Target, a DUF4783 domain-containing protein from Bacteroidales: MKCTLKPENMKSKIMAVTWMFLLLATVAYSQDVVQETSNAFRTGDTAKLVQVMSDKVQIILNGQQQQLAKDAAGKKLSDFFSRNKPASFSVIHQSQKGTSGYMIGQLKTQSGDFRVHCLIASNANKNKITQIRIEKL

Starting nanobody: QVQLVESGGGLVQVGGSLRLSCVVSGSSFGFYFMGWYRQAPGKRREMVADIADDGVTFYAGSVKGRFTISRDNAKKTSYLQMNNVKPEDTGVYYCRLDGGGSYWGQGTQVTVSS

Co-folded model of the target and the binder:
């Protein structure tokens, strides 16, 4: 009876597992930005929104566009949330293309519903929000 | 530099149709959203229609079912087909582009007459 046991290819299995972890980490990192932004909109947490913004960000509300420093954008959004207290937020569409992408969500508030568009771009190897556009439904 | 040029505006009778076009010229960057806004005298500029790069569309409730937005990515062009127009559709229509930057067109007048 011949022994057919071969040495286990430990290096190949480790490389395959490492590749799987790298792929999972990449996907998780992309979803972390979308998820953090979603959580911030769901609760009206402007401090979290500022943390994920680029240093300059475009804010579009009711067709009025402003390019603001992220702290000033946070104040603009804090005013928006004070007038439109969030009830829920859900991502309805998203796309990522290399170092940029976008997310679209529906924000339900006590004063009405809104569609939120966020542009995402890589800034110093971190994904950051470069635009927040809010359209009343 | 990126420029947006609207065309196709003008006078249209109530219940009629009109097609607006917006051509993007200049250096090509990502074109995630192409949209149409309008502004009536004394009113704020409001979103009319928006289309994502993969064809997903969004409409203001006041135009849903009457207006259709489309895009031709090869020609860097968006279209707004306006059907069954109403007097409240009167205003200046602006094309908008969001992507590697955010841009507005100069506007084209649409006037709905009875």
């Amino acid at each position: 009876m011949k022994c057919t046991l071969k040495p286990e290819n430990m290096k190949s299995k480790i490389m395959a597992v490492t590749w799987m972890f790298l792929l999972l980490a990449t996907v998780a990192y992309s979803q972390d930005v979308v998820q953090e932004t979603s959580n911030a909109f769901r609760t009206g947490d402007t401090a979290k929104l500022v943390q994920v913004m680029s240093d300059k960000v475009q804010i579009i509300l009711n067709g009025q566009q402003q390019q603001l420093a992220k702290d000033a954008a946070g104040k603009k959004l804090s005013d928006f949330f004070s007038r439109n207290k969030p009830a829920s937020f859900s991502v309805i569409h998203q796309s990522q293309k290399g170092t940029s992408g976008y997310m679209i969500g529906q924000l339900k508030t006590q004063s009405g519903d809104f569609r939120v568009h966020c542009l995402i771009a890589s800034n110093a190897n971190k994904n950051k929000i470069t635009q927040i556009r809010i359209e009343k439904l | 530099q990126v420029q947006l040029v609207e065309s196709g505006g003008g006078l249209v009778q109530v219940g009629g149709s009109l097609r607006l076009s917006c051509v993007v010229s200049g250096s090509s960057f990502g074109f995630y959203f192409m949209g149409w806004y309008r502004q009536a005298p004394g009113k704020r500029r409001e979103m009319v229609a928006d289309i994502a790069d993969d064809g997903v569309t969004f409409y203001a409730g006041s135009v849903k079912g009457r207006f259709t937005i489309s895009r031709d990515n090869a020609k860097k062009t968006s279209y707004l087909q306006m059907n069954n127009v109403k007097p409240e559709d009167t205003g200046v229509y602006y094309c908008r582009l969001d992507g590697g930057g955010s841009y507005w067109g100069q506007g084209t007048q649409v006037t709905v007459s009875s």

The site lay mostly on the target's strands. It offered an aromatic and hydrophobic patch (H93, Y102, I104, H117, L119), basic residues (K97, R115, R133) and a glutamine-rich stretch (Q58, Q65, Q131). Numbering runs sequentially along each chain and follows no antibody scheme. All structures and binding outcomes here were computed, and none was measured.

At the start, the nanobody's Y32, F33 and F58 covered the patch. Its D50 and D98 formed salt bridges with target R133, and its D53 with target K97, while R96 and S102 in CDR3 hydrogen-bonded to the glutamines. Each mutant was compared with the working design, the best found up to that point.

A52L/G100K was predicted to be advantageous and became the working design. In CDR2, A52 had only grazed target Y102, whereas leucine packed against target H93, Y102 and I104, plausibly filling space that a methyl group left empty. CDR3 position 100 had no steady contact as glycine or lysine. Elsewhere, binder R96 gained a hydrogen bond to target Q58, and binder D98 lost its salt bridge. The contacts pointed to the leucine, though neither change was tested alone.

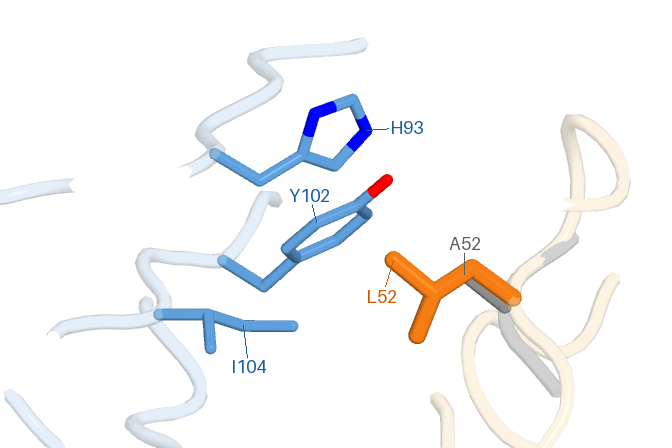
A52L with target H93, Y102 and I104, showing the old side chain in gray, the new one in orange and target residues in blue. In every panel, a dashed line is a polar contact in that particular model; the text follows the consensus of the predictions, so the two can differ.

L52F/K100R came out as strongly damaging in the prediction. Phenylalanine reached the same target residues as leucine, and the arginine only brushed target Q58. However, the pose shifted, binder F33 left target Y102, and binder Y32 lost its hydrogen bond to the backbone of target S100. The ring may have been too bulky for a space that suited leucine.

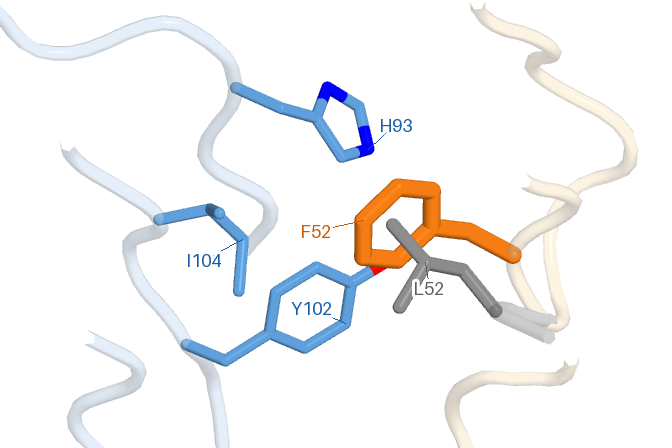
L52F beside target H93, Y102 and I104.

For F33L/F58W, the prediction was again highly damaging. In CDR1, F33 had lain against target Y102, I104, H117 and L119, but leucine made only glancing contact with H117 and R133. In CDR2, tryptophan kept target I92, I104 and R115 and traded H117 for H93. Binder Y32 also lost its hold on target S100. Thinner coverage of the patch was a likely cause.

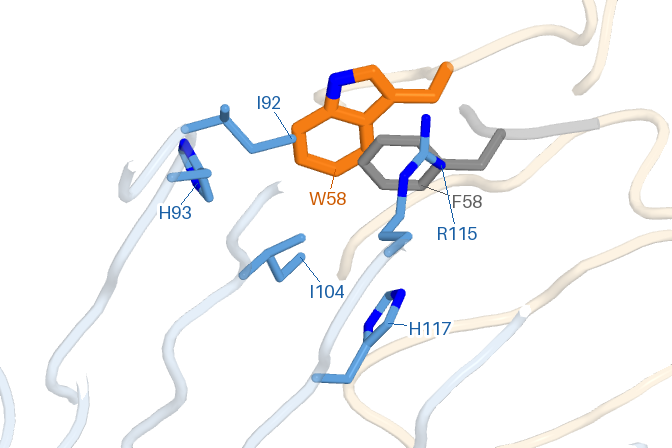
F58W among target I92, H93, I104, R115 and H117.

D53S/K100R was predicted to be very damaging. D53 in CDR2 had formed a salt bridge with target K97 and a hydrogen bond with target Y102. Serine, shorter and uncharged, kept neither. Binder position 100 had no steady contact before or after, so losing the carboxylate was the more direct explanation.

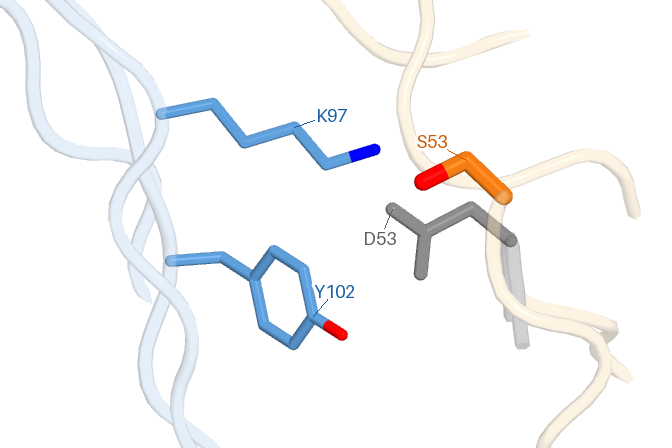
D53S near target K97 and Y102.

The model rated F33I/S102M as severely damaging. Isoleucine, which branches close to the backbone, retained none of the phenylalanine's packing on the patch. In CDR3, S102 had hydrogen-bonded to target Q58 and Q131, and methionine merely rested against them. Both hydrophobic contact and polar pairing were therefore lost, and either could have mattered.

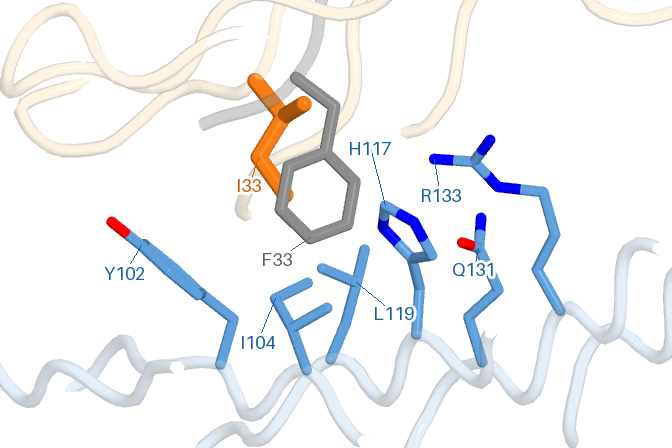
F33I with target Y102, I104, H117, L119, Q131 and R133.

D50N/S102L was also computed to be strongly damaging. Removing the charge at CDR2 position 50 broke the salt bridge to target R133, leaving asparagine in faint contact with target R115. Leucine exchanged the serine's hydrogen bonds for packing on target I60. The pose moved, and binder Y32 came away from target S100. The added greasy contact apparently could not replace the polar ones.

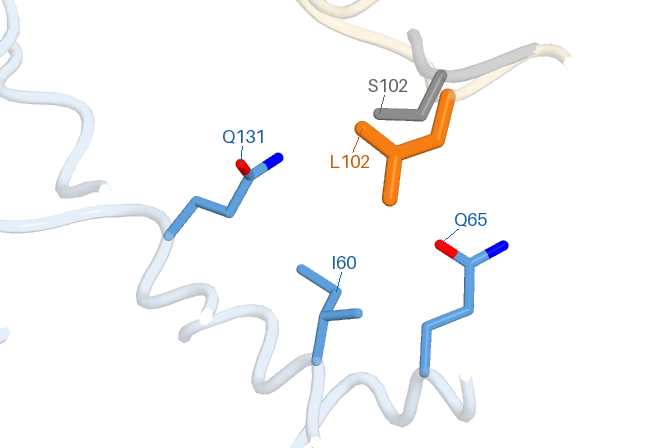
S102L with target I60, Q65 and Q131, the old binder overlaid on the new pose.

With D53G/R96L, the predicted effect was very damaging. The changes removed the carboxylate that engaged target K97 and Y102, along with the CDR3 arginine that hydrogen-bonded to target Q58 and Q65. That arginine had sat near the like charge of target R133, but any relief from removing it was not evident. The complex could not be placed reliably, so no new contacts could be read.

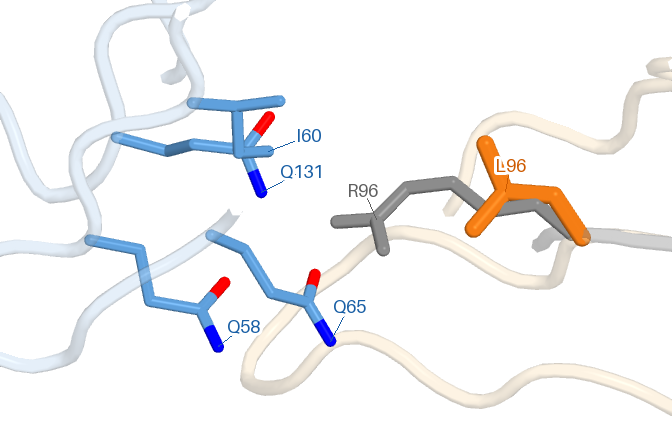
R96L with target Q58, I60, Q65 and Q131.

D53Y/D98S was predicted to be highly damaging. Tyrosine hardly reached target K97 and could not replace the salt bridge, while serine in CDR3 preserved the aspartate's hydrogen bond to target Q131. Binder F31 gained packing on target S100 and Y102 as binder Y32 lost target S100. Every replacement of D53 had fared badly, suggesting a need for its charge, although each came with a second change.

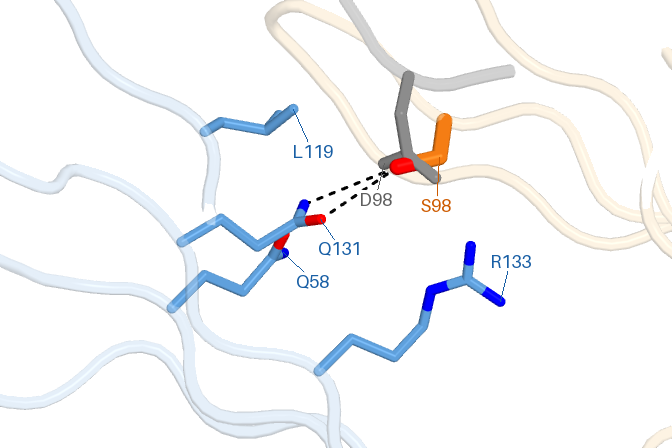
D98S near target Q58, L119, Q131 and R133.

D50E/F58L gave a strongly damaging prediction. The longer glutamate kept the charge but paired with target R115 instead of R133. F58 had spanned target I92, I104, R115 and H117, whereas leucine only skimmed R115. The pose shifted, again drawing binder Y32 off target S100. Both the reach of the acid and the breadth of the ring may have helped to seat the nanobody.

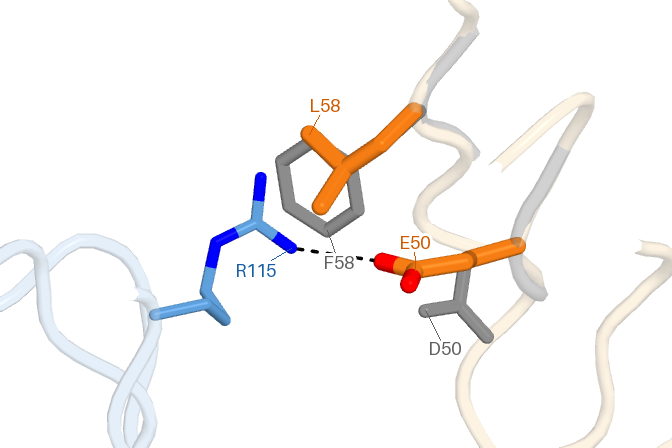
F58L and D50E near target R115, with the old binder superimposed on the new pose.

Y32L/F33M was predicted to be advantageous and was carried forward. Leucine gave up the tyrosine's hydrogen bonds to target S100 but still packed on target S100, G101 and Y102, so those bonds appeared dispensable. Methionine kept target Y102, I104 and L119, losing H117. Its flexible, unbranched chain perhaps reached the patch where leucine and isoleucine had not. Binder R44, in the framework, gained contact with target N62, and binder D98 with target L119. The benefit could not be assigned to either change alone.

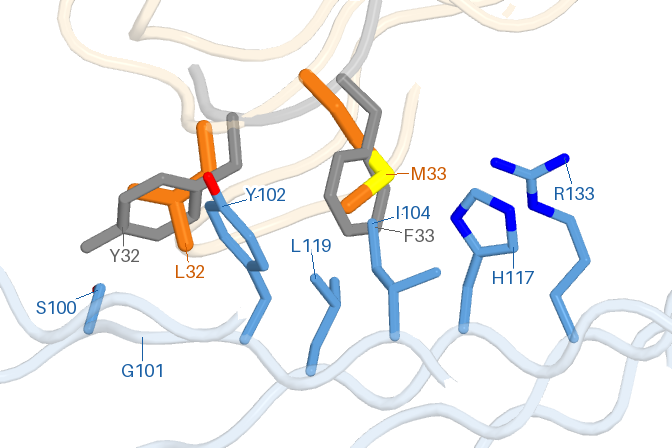
F33M and Y32L against target S100, G101, Y102, I104, H117, L119 and R133.

In the model, L32Y/F58M was severely damaging. The restored tyrosine did not return to target S100, instead packing on target Y102 and L119 and hydrogen-bonding to H117. Methionine at 58 retained only target I104. The pose shifted and binder M33 lost target Y102, consistent with the phenylalanine at 58 helping to hold the interface in register.

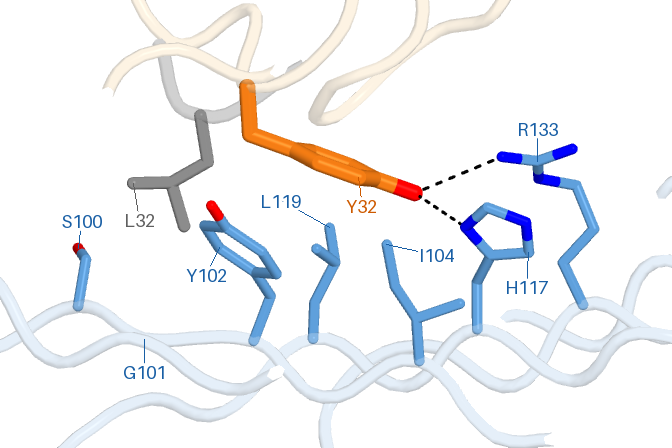
L32Y with target S100, G101, Y102, I104, H117, L119 and R133.

F58I/R96K was likewise predicted to be very damaging. Isoleucine kept only target R115 from the ring's contacts. Lysine preserved the positive charge but lost the hydrogen bonds to target Q58 and Q65, perhaps because it lacks arginine's reach and broad guanidinium group. Binder M33 again left target Y102.

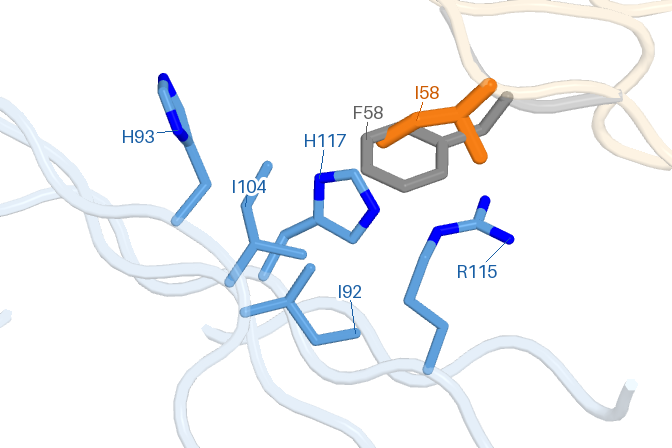
F58I facing target I92, H93, I104, R115 and H117.

The prediction for G30L/F31M was advantageous, and this mutant became the working design. Neither CDR1 position had made steady contact before. Afterwards, L30 lightly touched target K97 and S100, and M31 still had no partner. Binder D53 gained a hydrogen bond to target S95 and packing on target Y102. The changed residues' own contacts did not explain the gain, which may have arisen indirectly through loop shape.

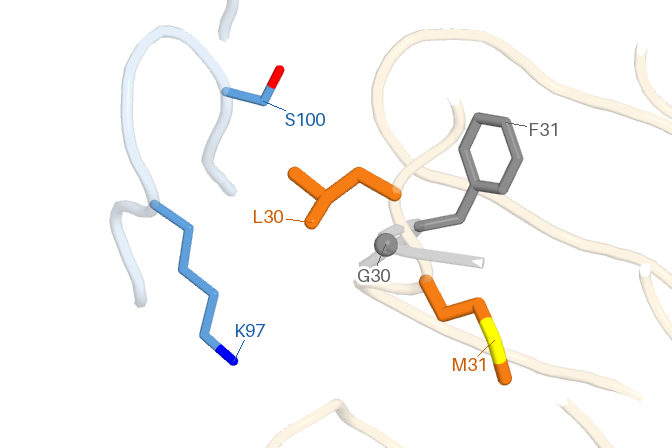
G30L and F31M near target K97 and S100.

M33H/V56T was computed to be damaging, though less so than the earlier losses. Histidine packed on target Y102, as methionine had in the working design. In CDR2, the more polar threonine loosened the valine's contact with target H93, and binder D53 lost its bond to target S95. These losses offered a possible explanation, but a cost from the histidine could not be excluded.

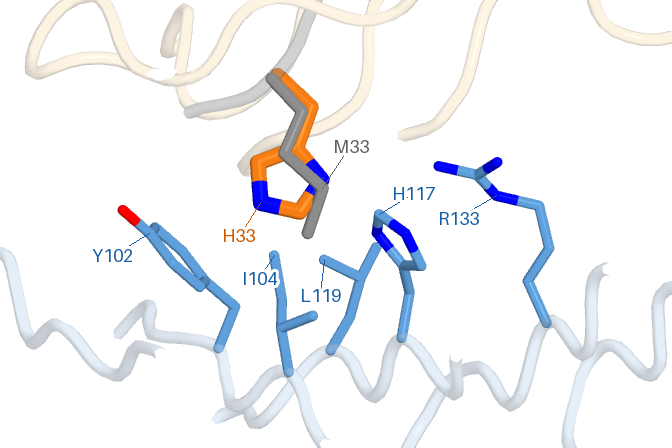
M33H with target Y102, I104, H117, L119 and R133.

L32Y/K100P was predicted to be strongly damaging. Tyrosine regained its hydrogen bonds to target S100 but lacked the leucine's packing on target K97. Proline, like lysine, only grazed target S100, though it may have constrained CDR3. Binder D53 lost its bond to target S95 and its packing on Y102, and binder V56 left target H93. Restoring the hydrogen bonds was not enough to offset these differences.

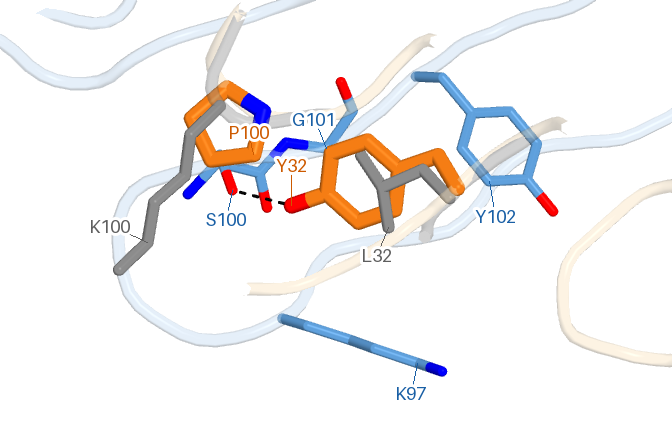
L32Y and K100P near target K97, S100, G101 and Y102.

The best design overall carried G30L/F31M/Y32L/F33M/A52L/G100K. It was predicted to be far better than the start, with a confidently modelled interface.

Final nanobody: QVQLVESGGGLVQVGGSLRLSCVVSGSSFLMLMMGWYRQAPGKRREMVADILDDGVTFYAGSVKGRFTISRDNAKKTSYLQMNNVKPEDTGVYYCRLDGKGSYWGQGTQVTVSS

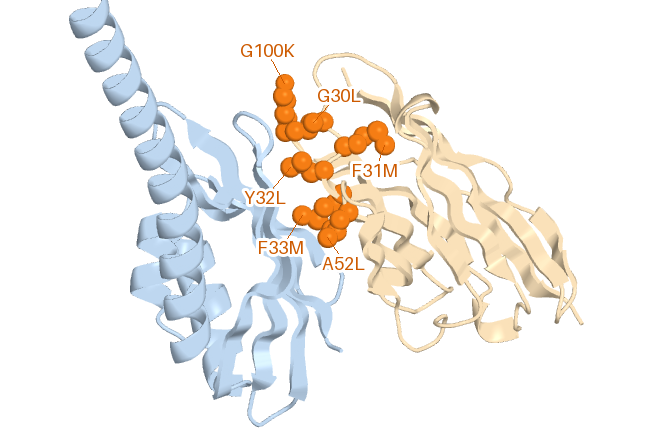
The whole final complex, with the target in pale blue, the binder in pale orange and side chains that differ from the start as orange spheres.

Because changes came in pairs, preferences at single positions remained inferences. On the target's patch, the predictions favored medium-sized hydrophobic side chains: binder L32 against target S100 to Y102, M33 on target Y102, L52 across target H93, Y102 and I104, and V56 on target H93. Binder position 58 did best as phenylalanine, spanning target I92, I104, R115 and H117. Around this core, they favored aspartate at binder 50 for target R115 and R133, aspartate at binder 53 for target K97, and binder R96, D98 and S102 for hydrogen bonds to the target's glutamines. The binder's framework residues Y37 and M47 stayed against target E135 but were never varied.

The predictions argued against neutralizing binder D50 or D53, lengthening D50, replacing F58 or R96, or making S102 hydrophobic. They also disfavored phenylalanine at binder 52, leucine or isoleucine at 33, and a return to tyrosine at 32.